# Reading the interface of a minibinder for a Bowmanella DUF1415 protein

The target was a DUF1415 domain-containing protein from Bowmanella, possibly just one domain of it: MTTTDNELINATQNWVSSVVVGLNFCPFARRELANTRYLVCRHPQIVRAIDALLDECAILDRQPEFATSLIIYPAFVTFEHYNQLLNEGNLALERCGLLGVYQLASFHPEYLFEGEPDNSPSHYTNRAPYPILHLLRESAVEQALKSYRDPESIPARNIARTQVLGNEELARMLDSCFSHGHKPT

The starting design was a 71-residue minibinder: PSRPMKLARLARARLKEEGRIKHPDPATLIAILAIVKKFYEENPGFHIDDEDELVEFFADKAEEHFKREAQ

The two are predicted to dock like this:
């Protein structure tokens, strides 16, 4: 049985609220919960996936009330294939003159930070239930900075938090984002 | 977007490309942006004409900060 778009979005919303916001990995996300778009792009071809990204940029251009979009890409199952999408997405933003307007944050179920041991719990700051390109309005990120007390220490605090929780607990938190009986393959 | 945001984005990219940070995520961008803004506030006469040199200056500042926090 194929997971529906609504199930993908629900799992992602659960992840945002329980992991990203709940563990304070990205304080920007708490501010913008109501101003976030969620959409699913099922095309496995990078060209079609990039079309969806650029269409979303056009939507954000027209709807300034939204700060960000989470574009869910279930077809990009391997982290290697997903990284190709991420690289092409950044190139597309550059070619369209959007690099200073929007930027991409990367999330993937098997996310690995280069140069870290594979079993480091810190990878979980960027692991999500599904492959995601997080399309951010740069002006919204800059505005959000004004509300942080100690923004330069956020990366160290995130790493420390994942080390305290550990891989087993972080994996359970991610698994809890999925609805009953529907787990990713 | 502001000039500090552009510098933060370019500094993070350089740090990632040169293997000088391990987590080039949104939290790192926000941290670098904060470092850049604070430096200009504390050094109002500061100026480097060459953008590549300016990006390296802030990449170096950010790297030093992250190393201190990793202790």
């Amino acid at each position: 049985m194929t997971t529906t778009d609504n199930e993908l979005i629900n799992a992602t919303q659960n992840w945002v609220s329980s992991v990203v916001v709940g563990l304070n990995f990205c304080p920007f996300a708490r501010r913008e919960l109501a101003n976030t778009r969620y959409l699913v792009c099922r095309h496995p071809q990078i060209v079609r996936a990039i079309d969806a990204l650029l269409d979303e940029c056009a939507i954000l251009d027209r709807q300034p009330e939204f700060a960000t979009s989470l574009i869910i890409y279930p077809a990009f199952v391997t982290f290697e294939h997903y990284n190709q999408l991420l690289n092409e997405g950044n190139l597309a933003l550059e070619r369209c003159g959007l690099l200073g307007v929007y930027q991409l944050a990367s999330f993937h179920p098997e996310y690995l930070f280069e140069g870290e041991p594979d079993n480091s719990p810190s990878h979980y700051t960027n692991r999500a239930p599904y492959p995601i390109l997080h399309l951010l309005r740069e002006s919204a990120v800059e505005q959000a900075l004004k509300s942080y007390r100690d923004p330069e220490s956020i990366p160290a605090r995130n790493i420390a938090r994942t080390q305290v929780l550990g891989n087993e607990e972080l994996a359970r938190m991610l698994d809890s984002c999925f609805s009953h009986g529907h787990k990713p393959t | 977007p502001s000039r500090p945001m552009k510098l933060a984005r370019l500094a993070r990219a350089r740090l990632k490309e040169e293997g000088r940070i391990k987590h080039p995520d949104p939290a790192t961008l926000i941290a670098i942006l904060a470092i850049v803004k604070k430096f200009y506030e504390e050094n109002p006469g500061f100026h480097i004409d060459d953008e590549d040199e300016l990006v390296e200056f802030f990449a170096d500042k950010a790297e030093e900060h992250f190393k201190r926090e990793a202790q």

The site combined hydrophobic side chains, including Phe113, Val141, Leu145 and Pro155, with the acidic Glu116, Glu138, Glu142 and Glu152. The binder approached it with its N-terminus, three helices and the loop between helices 1 and 2. Every structure and binding effect here came from a model's predictions, not from measurement.

## Mutant 1: K22S

Predicted binding for K22S was stronger than for the starting design. Lys22, in the binder's loop before helix 2, had only rested against target Glu116. Serine kept that contact and added a hydrogen bond, while neighbouring His23 gained packing against target Ser122. A short hydroxyl side chain may have suited this spot better than a long, flexible lysine, despite the lost positive charge. This mutant became the current lead.

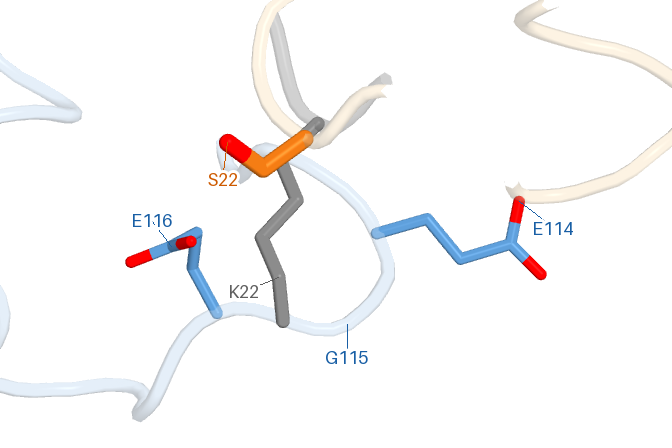
K22S beside target Glu114, Gly115 and Glu116, with the old side chain in gray, the new one in orange and target residues in blue. Only one of the repeated predictions is pictured each time, with dashes for its possible hydrogen bonds; a bond that most other predictions lack is treated as absent in the text.

## Mutant 2: T28V and E69I

Together, T28V and E69I were very harmful to predicted binding. Valine turned a glancing contact between binder helix 2 and target Pro155 into proper packing. In helix 3, however, Glu69 had hydrogen-bonded to target Ser153 and lain against Ser153 and Ala156, and isoleucine retained only the Ala156 contact. Binder Arg9, His23 and Asp25 also lost packing. Removing a polar partner for Ser153 was a plausible cost, though the replacements were not separated. Neither was kept.

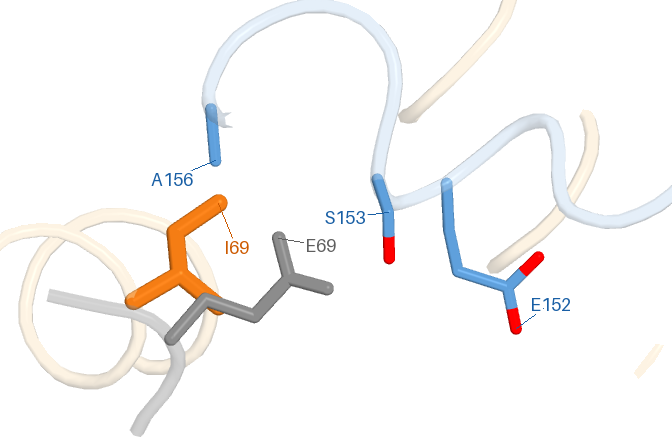
E69I near target Glu152, Ser153 and Ala156.

## Mutant 3: P1S and A13D

With P1S and A13D, modelled binding was essentially unchanged. The binder's N-terminal proline had sat against target Gly100. Serine instead hydrogen-bonded to the Gly100 backbone, and both bonded to and packed against target Glu138. Position 13, in helix 1, had no lasting target contact as either residue. The new bonds may have been worth little, or the aspartate may have offset them. The current lead stayed.

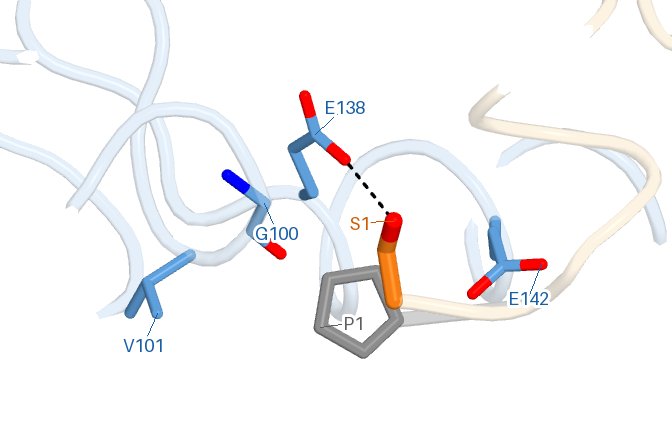
P1S with target Gly100, Val101, Glu138 and Glu142.

## Mutant 4: A31R and F66L

Given A31R and F66L, the model expected greatly diminished binding. Binder Ala31, in helix 2, had nestled against target Glu152 and Pro155, which Phe66 in helix 3 only brushed. The mutant could not be placed reliably on the target, so its new contacts were unknown. Arginine might have been too large for the alanine's space, or losing the aromatic ring might have disturbed the binder's own packing. Both were dropped.

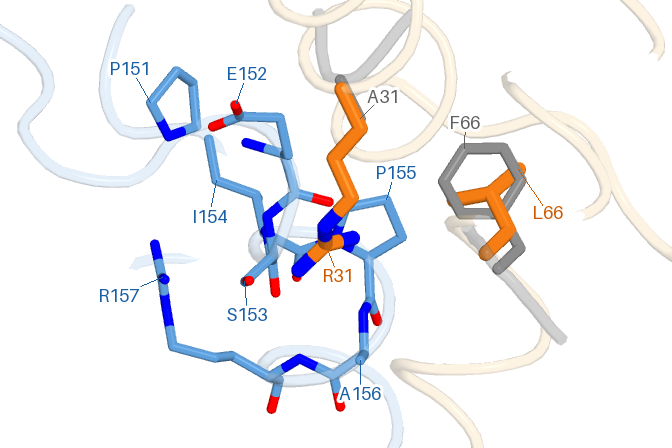
A31R and F66L, laid onto the earlier design's pose, beside the target stretch from Pro151 to Arg157.

## Mutant 5: R9K and L33M

R9K with L33M made little difference to predicted affinity. In binder helix 1, lysine preserved Arg9's salt bridge to target Glu138 but not its packing. In helix 2, methionine kept Leu33's contact with target Leu145 and also reached Glu142, while binder Lys37 lost its packing and salt bridge with that glutamate. These conservative replacements seemed to redistribute contacts without net benefit, and were not carried forward.

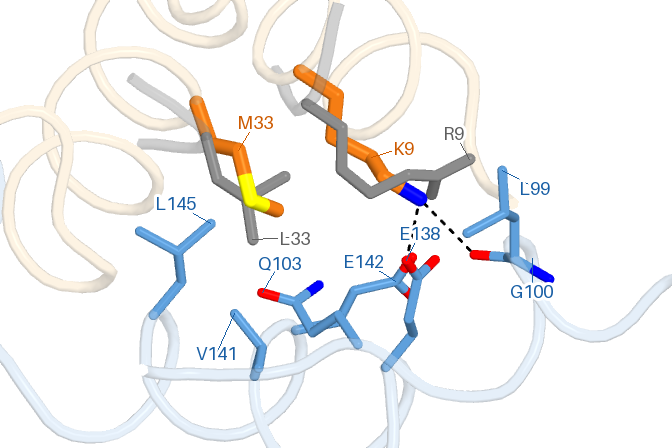
R9K and L33M near target Glu138, Val141, Glu142 and Leu145.

## Mutant 6: P1S and K6H

The mutant carrying P1S and K6H was predicted to outperform the current lead. Binder Ser1 retained proline's packing on target Gly100, added a backbone-to-backbone hydrogen bond there, and bonded to target Glu138. Position 6, in helix 1, made no persistent target contact before or after. The better-secured terminus was an appealing explanation, but P1S had brought no gain alongside A13D, so the accompanying replacement may have mattered. Both entered the current lead.

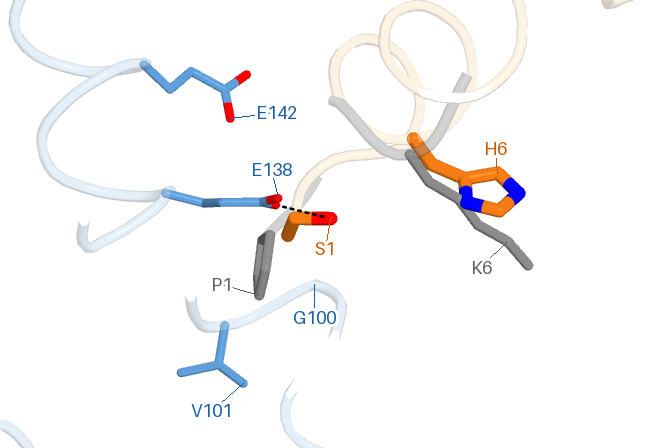
P1S and K6H, shown with target Gly100, Val101, Glu138 and Glu142.

## Mutant 7: D25N

Computed binding strength for D25N was about level with the current lead. Asp25, just before binder helix 2, had leaned on target Phe113. Asparagine did the same and added hydrogen bonds to target Thr125 and Asn126. Its amide can donate hydrogen bonds where a carboxylate cannot, but these may merely have replaced bonds to water. The replacement was not adopted here.

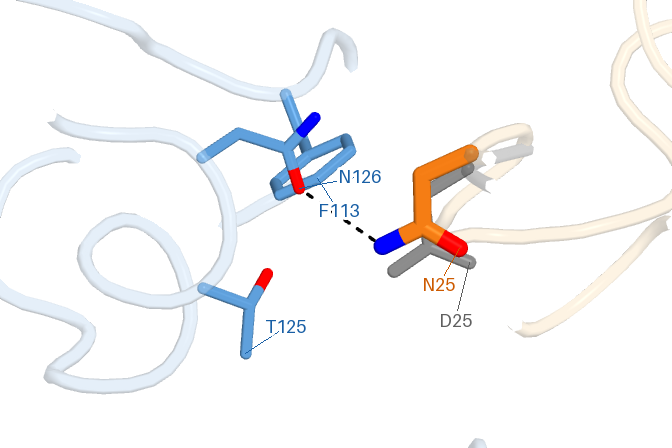
D25N beside target Phe113, Thr125 and Asn126.

## Mutant 8: R12Y

R12Y was detrimental to modelled binding. Neither arginine nor tyrosine at this position in binder helix 1 held a consistent target contact. Elsewhere, binder Ile30 gained packing on target Val141, while binder Met5, Ser22 and Ala27 lost packing on target Val141, Glu116 and Pro155, respectively. The effect looked indirect, perhaps a shifted pose or the loss of positive charge near an acidic surface. Arg12 was retained.

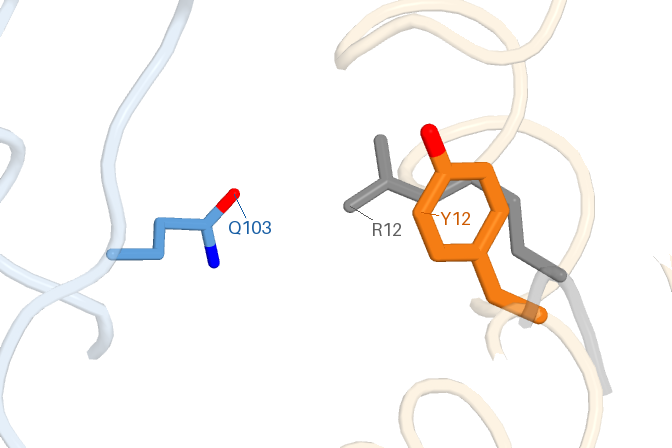
R12Y near target Gln103.

## Mutant 9: S1R, A27Y and F66K

Introducing S1R, A27Y and F66K was expected to compromise binding severely. Arginine gave up all of binder Ser1's contacts with target Gly100 and Glu138. In helix 2, Ala27 had touched target Pro155, whereas tyrosine reached target Phe25, Cys26 and Ile154 instead. Lys66 lost phenylalanine's faint contacts, and adjacent His65 lost its hydrogen bond to the target Glu152 backbone. A released terminus, a bulky ring and a charge replacing a hydrophobic residue could each have contributed. None was kept.

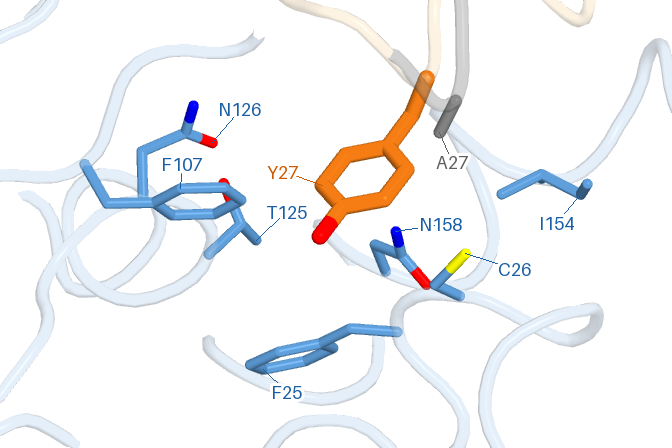
A27Y among target Phe25, Cys26, Ile154 and neighbouring residues.

## Mutant 10: R9E, L29I and I30W

For R9E, L29I and I30W together, the model expected far weaker binding. Binder Arg9's salt bridge gave way to a glutamate close to target Glu138, a likely repulsion. Binder Ser1 also lost its hold on target Gly100, and Ser2 its bond to target Glu142.

In helix 2, Ile29 lost leucine's slight contact with target Gln103. Ile30 had packed against target Tyr148, while tryptophan met target Cys26, Leu136, Val141 and Leu145 and hydrogen-bonded to Gln103. That broader contact did not rescue the combination, although tryptophan's own effect remained unknown. The current lead stood.

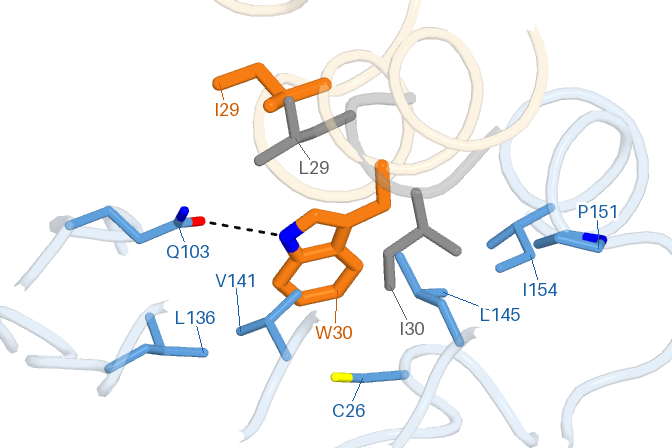
I30W and L29I with target Cys26, Gln103, Leu136, Val141 and Leu145.

## Mutant 11: A27E and E69Q

A27E with E69Q sharply decreased predicted affinity. Binder Glu27 exchanged alanine's contact with target Pro155 for target Cys26 and Ile154, putting a carboxylate in largely nonpolar surroundings. Gln69 preserved glutamate's contacts, including the hydrogen bond to target Ser153. Binder Ile30 and Leu33 gained packing, but Ser1 lost target Gly100 and Asp25 lost target Phe113. Position 27 was the likelier culprit, though the charge removed at 69 could also have mattered. Both were discarded.

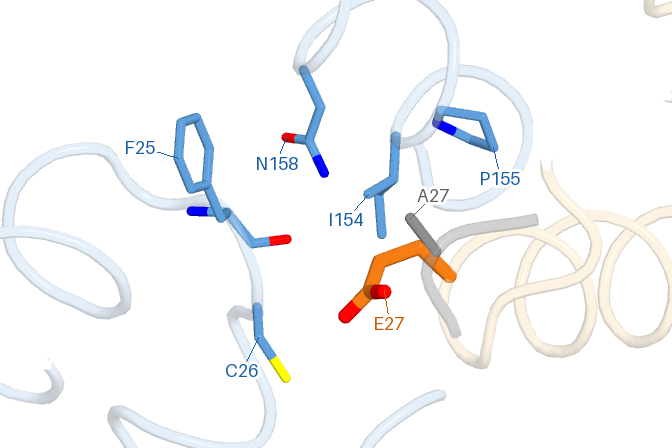
A27E near target Phe25, Cys26, Ile154, Pro155 and Asn158.

## Mutant 12: D25N, P26L and H47S

With D25N, P26L and H47S, the mutant was predicted to outperform the current lead by a wide margin. Binder Asn25 stayed on target Phe113 and added a hydrogen bond to target Asn126. At the start of helix 2, Pro26 had touched only target Ala105, whereas leucine spanned Ala105 and Leu136, both on target strands. Binder Ile30 also picked up target Val141. Loop position 47 had no stable target contact either way.

Because D25N alone had changed little, leucine's fuller hydrophobic packing was the most plausible source of the gain, but it was never tested apart from the other two. All three joined the current lead.

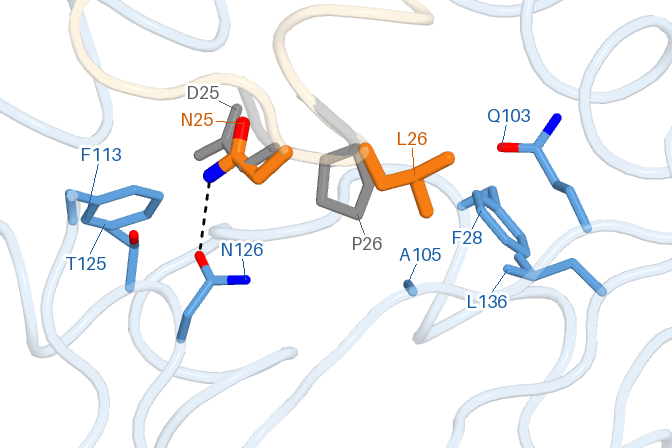
P26L and D25N with target Ala105, Phe113, Asn126 and Leu136.

## Mutant 13: L29F and A31I

Predicted binding for L29F with A31I was much weaker than for the current lead. In binder helix 2, phenylalanine packed against target Gln103, which leucine had only grazed, and binder Arg12 gained a hydrogen bond to it. Ile31 touched target Glu152 and Pro155, as alanine had. Meanwhile, binder Ser1 lost its bonds to target Gly100 and Glu138, and Met5 lost target Val141. The added bulk may have levered the N-terminal end away. Neither replacement was retained.

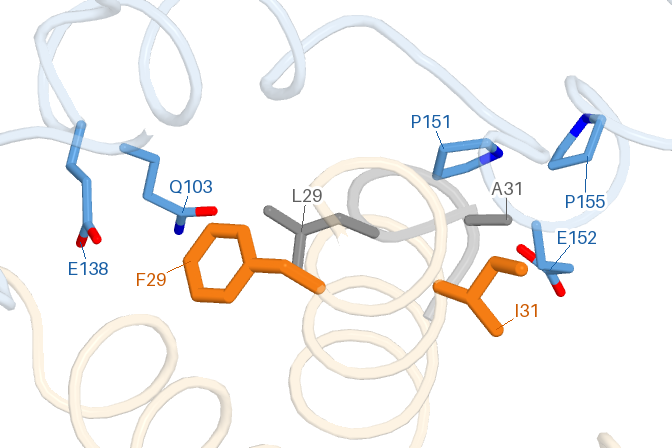
A31I and L29F beside target Gln103, Glu138, Pro151, Glu152 and Pro155.

## Mutant 14: H23R

H23R was largely inconsequential for computed binding. His23, in the binder loop, had packed against target Phe113, Glu116, Ser122 and Ile159 and hydrogen-bonded to Ser122. Arginine kept all of this, adding a salt bridge to Glu116 and bonds to Thr125 and the Ser122 backbone. Binder Ser22 gained contacts too, but Leu26 lost target Ala105. That loss, or the cost of ordering a long side chain, may have cancelled the gains. Histidine stayed.

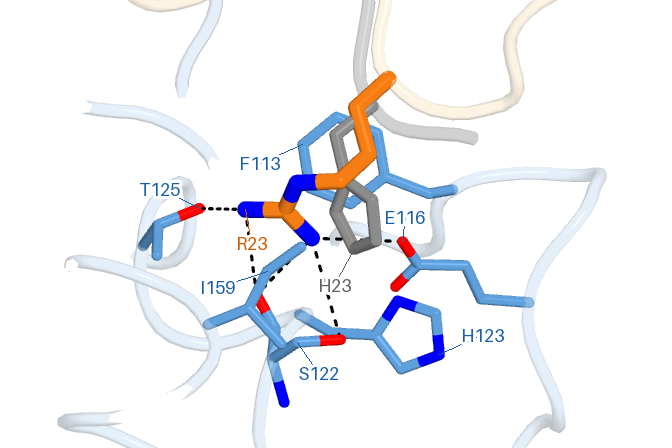
H23R among target Phe113, Glu116, Ser122, Thr125 and Ile159.

## Mutant 15: P24S, A27G and A31N

Making P24S, A27G and A31N was expected to weaken binding greatly. In the binder loop, serine only skimmed target Phe113, where proline had packed. Gly27 likewise barely reached target Pro155. Asn31 kept alanine's contacts and added a hydrogen bond to the target Glu152 backbone. Despite small gains at binder Ser22 and Ile30, Leu26 lost target Ala105 and Glu69 lost target Ser153. Serine and glycine probably reduced both packing and rigidity, though individual effects were unresolved. All three were rejected.

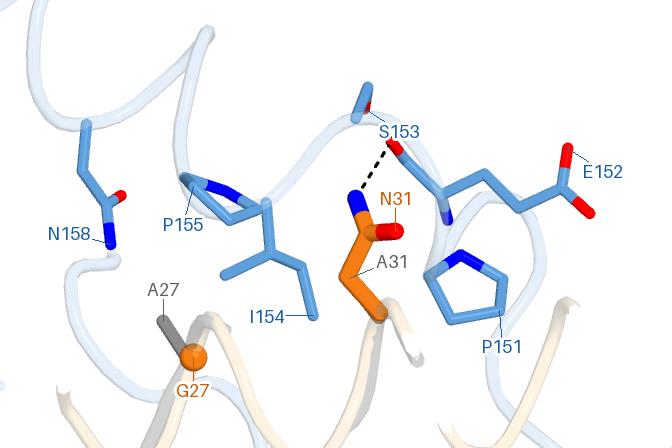
A31N and A27G beside target Pro151, Glu152, Ile154 and Pro155.

## The resulting design

Mutant 12 was the best overall, carrying P1S, K6H, K22S, D25N, P26L and H47S. It had a confidently modelled interface and far better predicted binding than the starting design.

Its sequence was: SSRPMHLARLARARLKEEGRISHPNLATLIAILAIVKKFYEENPGFSIDDEDELVEFFADKAEEHFKREAQ

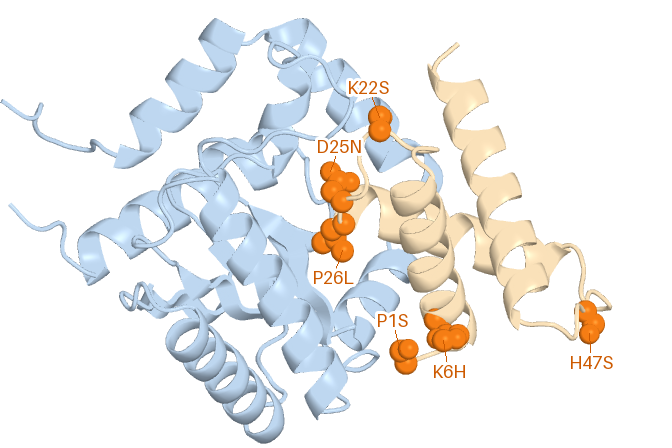
The final complex, with the target in pale blue, the binder in pale orange and side chains differing from the start as orange spheres.

## What this target wants from a binder

The predictions favored a hydrophobic face on binder helix 2, with Leu26 against target Ala105 and Leu136, Ile30 against Val141, and Leu33 against Leu145. Alanine looked safest at binder positions 27 and 31, beside target Pro155. Every mutant altering either was predicted to bind far worse, although each carried other replacements too.

In the binder loop, they favored serine at 22 beside target Glu116, and histidine or arginine at 23. The best design also had Pro24 and Asn25 against target Phe113. Its polar anchors were Ser1 to target Gly100 and Glu138, Ser2 to Glu142, Lys38 and His65 to Glu152, and Glu69 to Ser153. Binder position 9 suited a positive side chain, arginine or lysine, opposite target Glu138.

The predictions argued against an acid at binder position 9 or 27 and tyrosine at 12, and suggested caution with extra bulk at 29 to 31 or replacing Phe66. Additional hydrogen bonds alone often brought no predicted gain, and several of the poorest mutants made new local contacts while losing established ones elsewhere.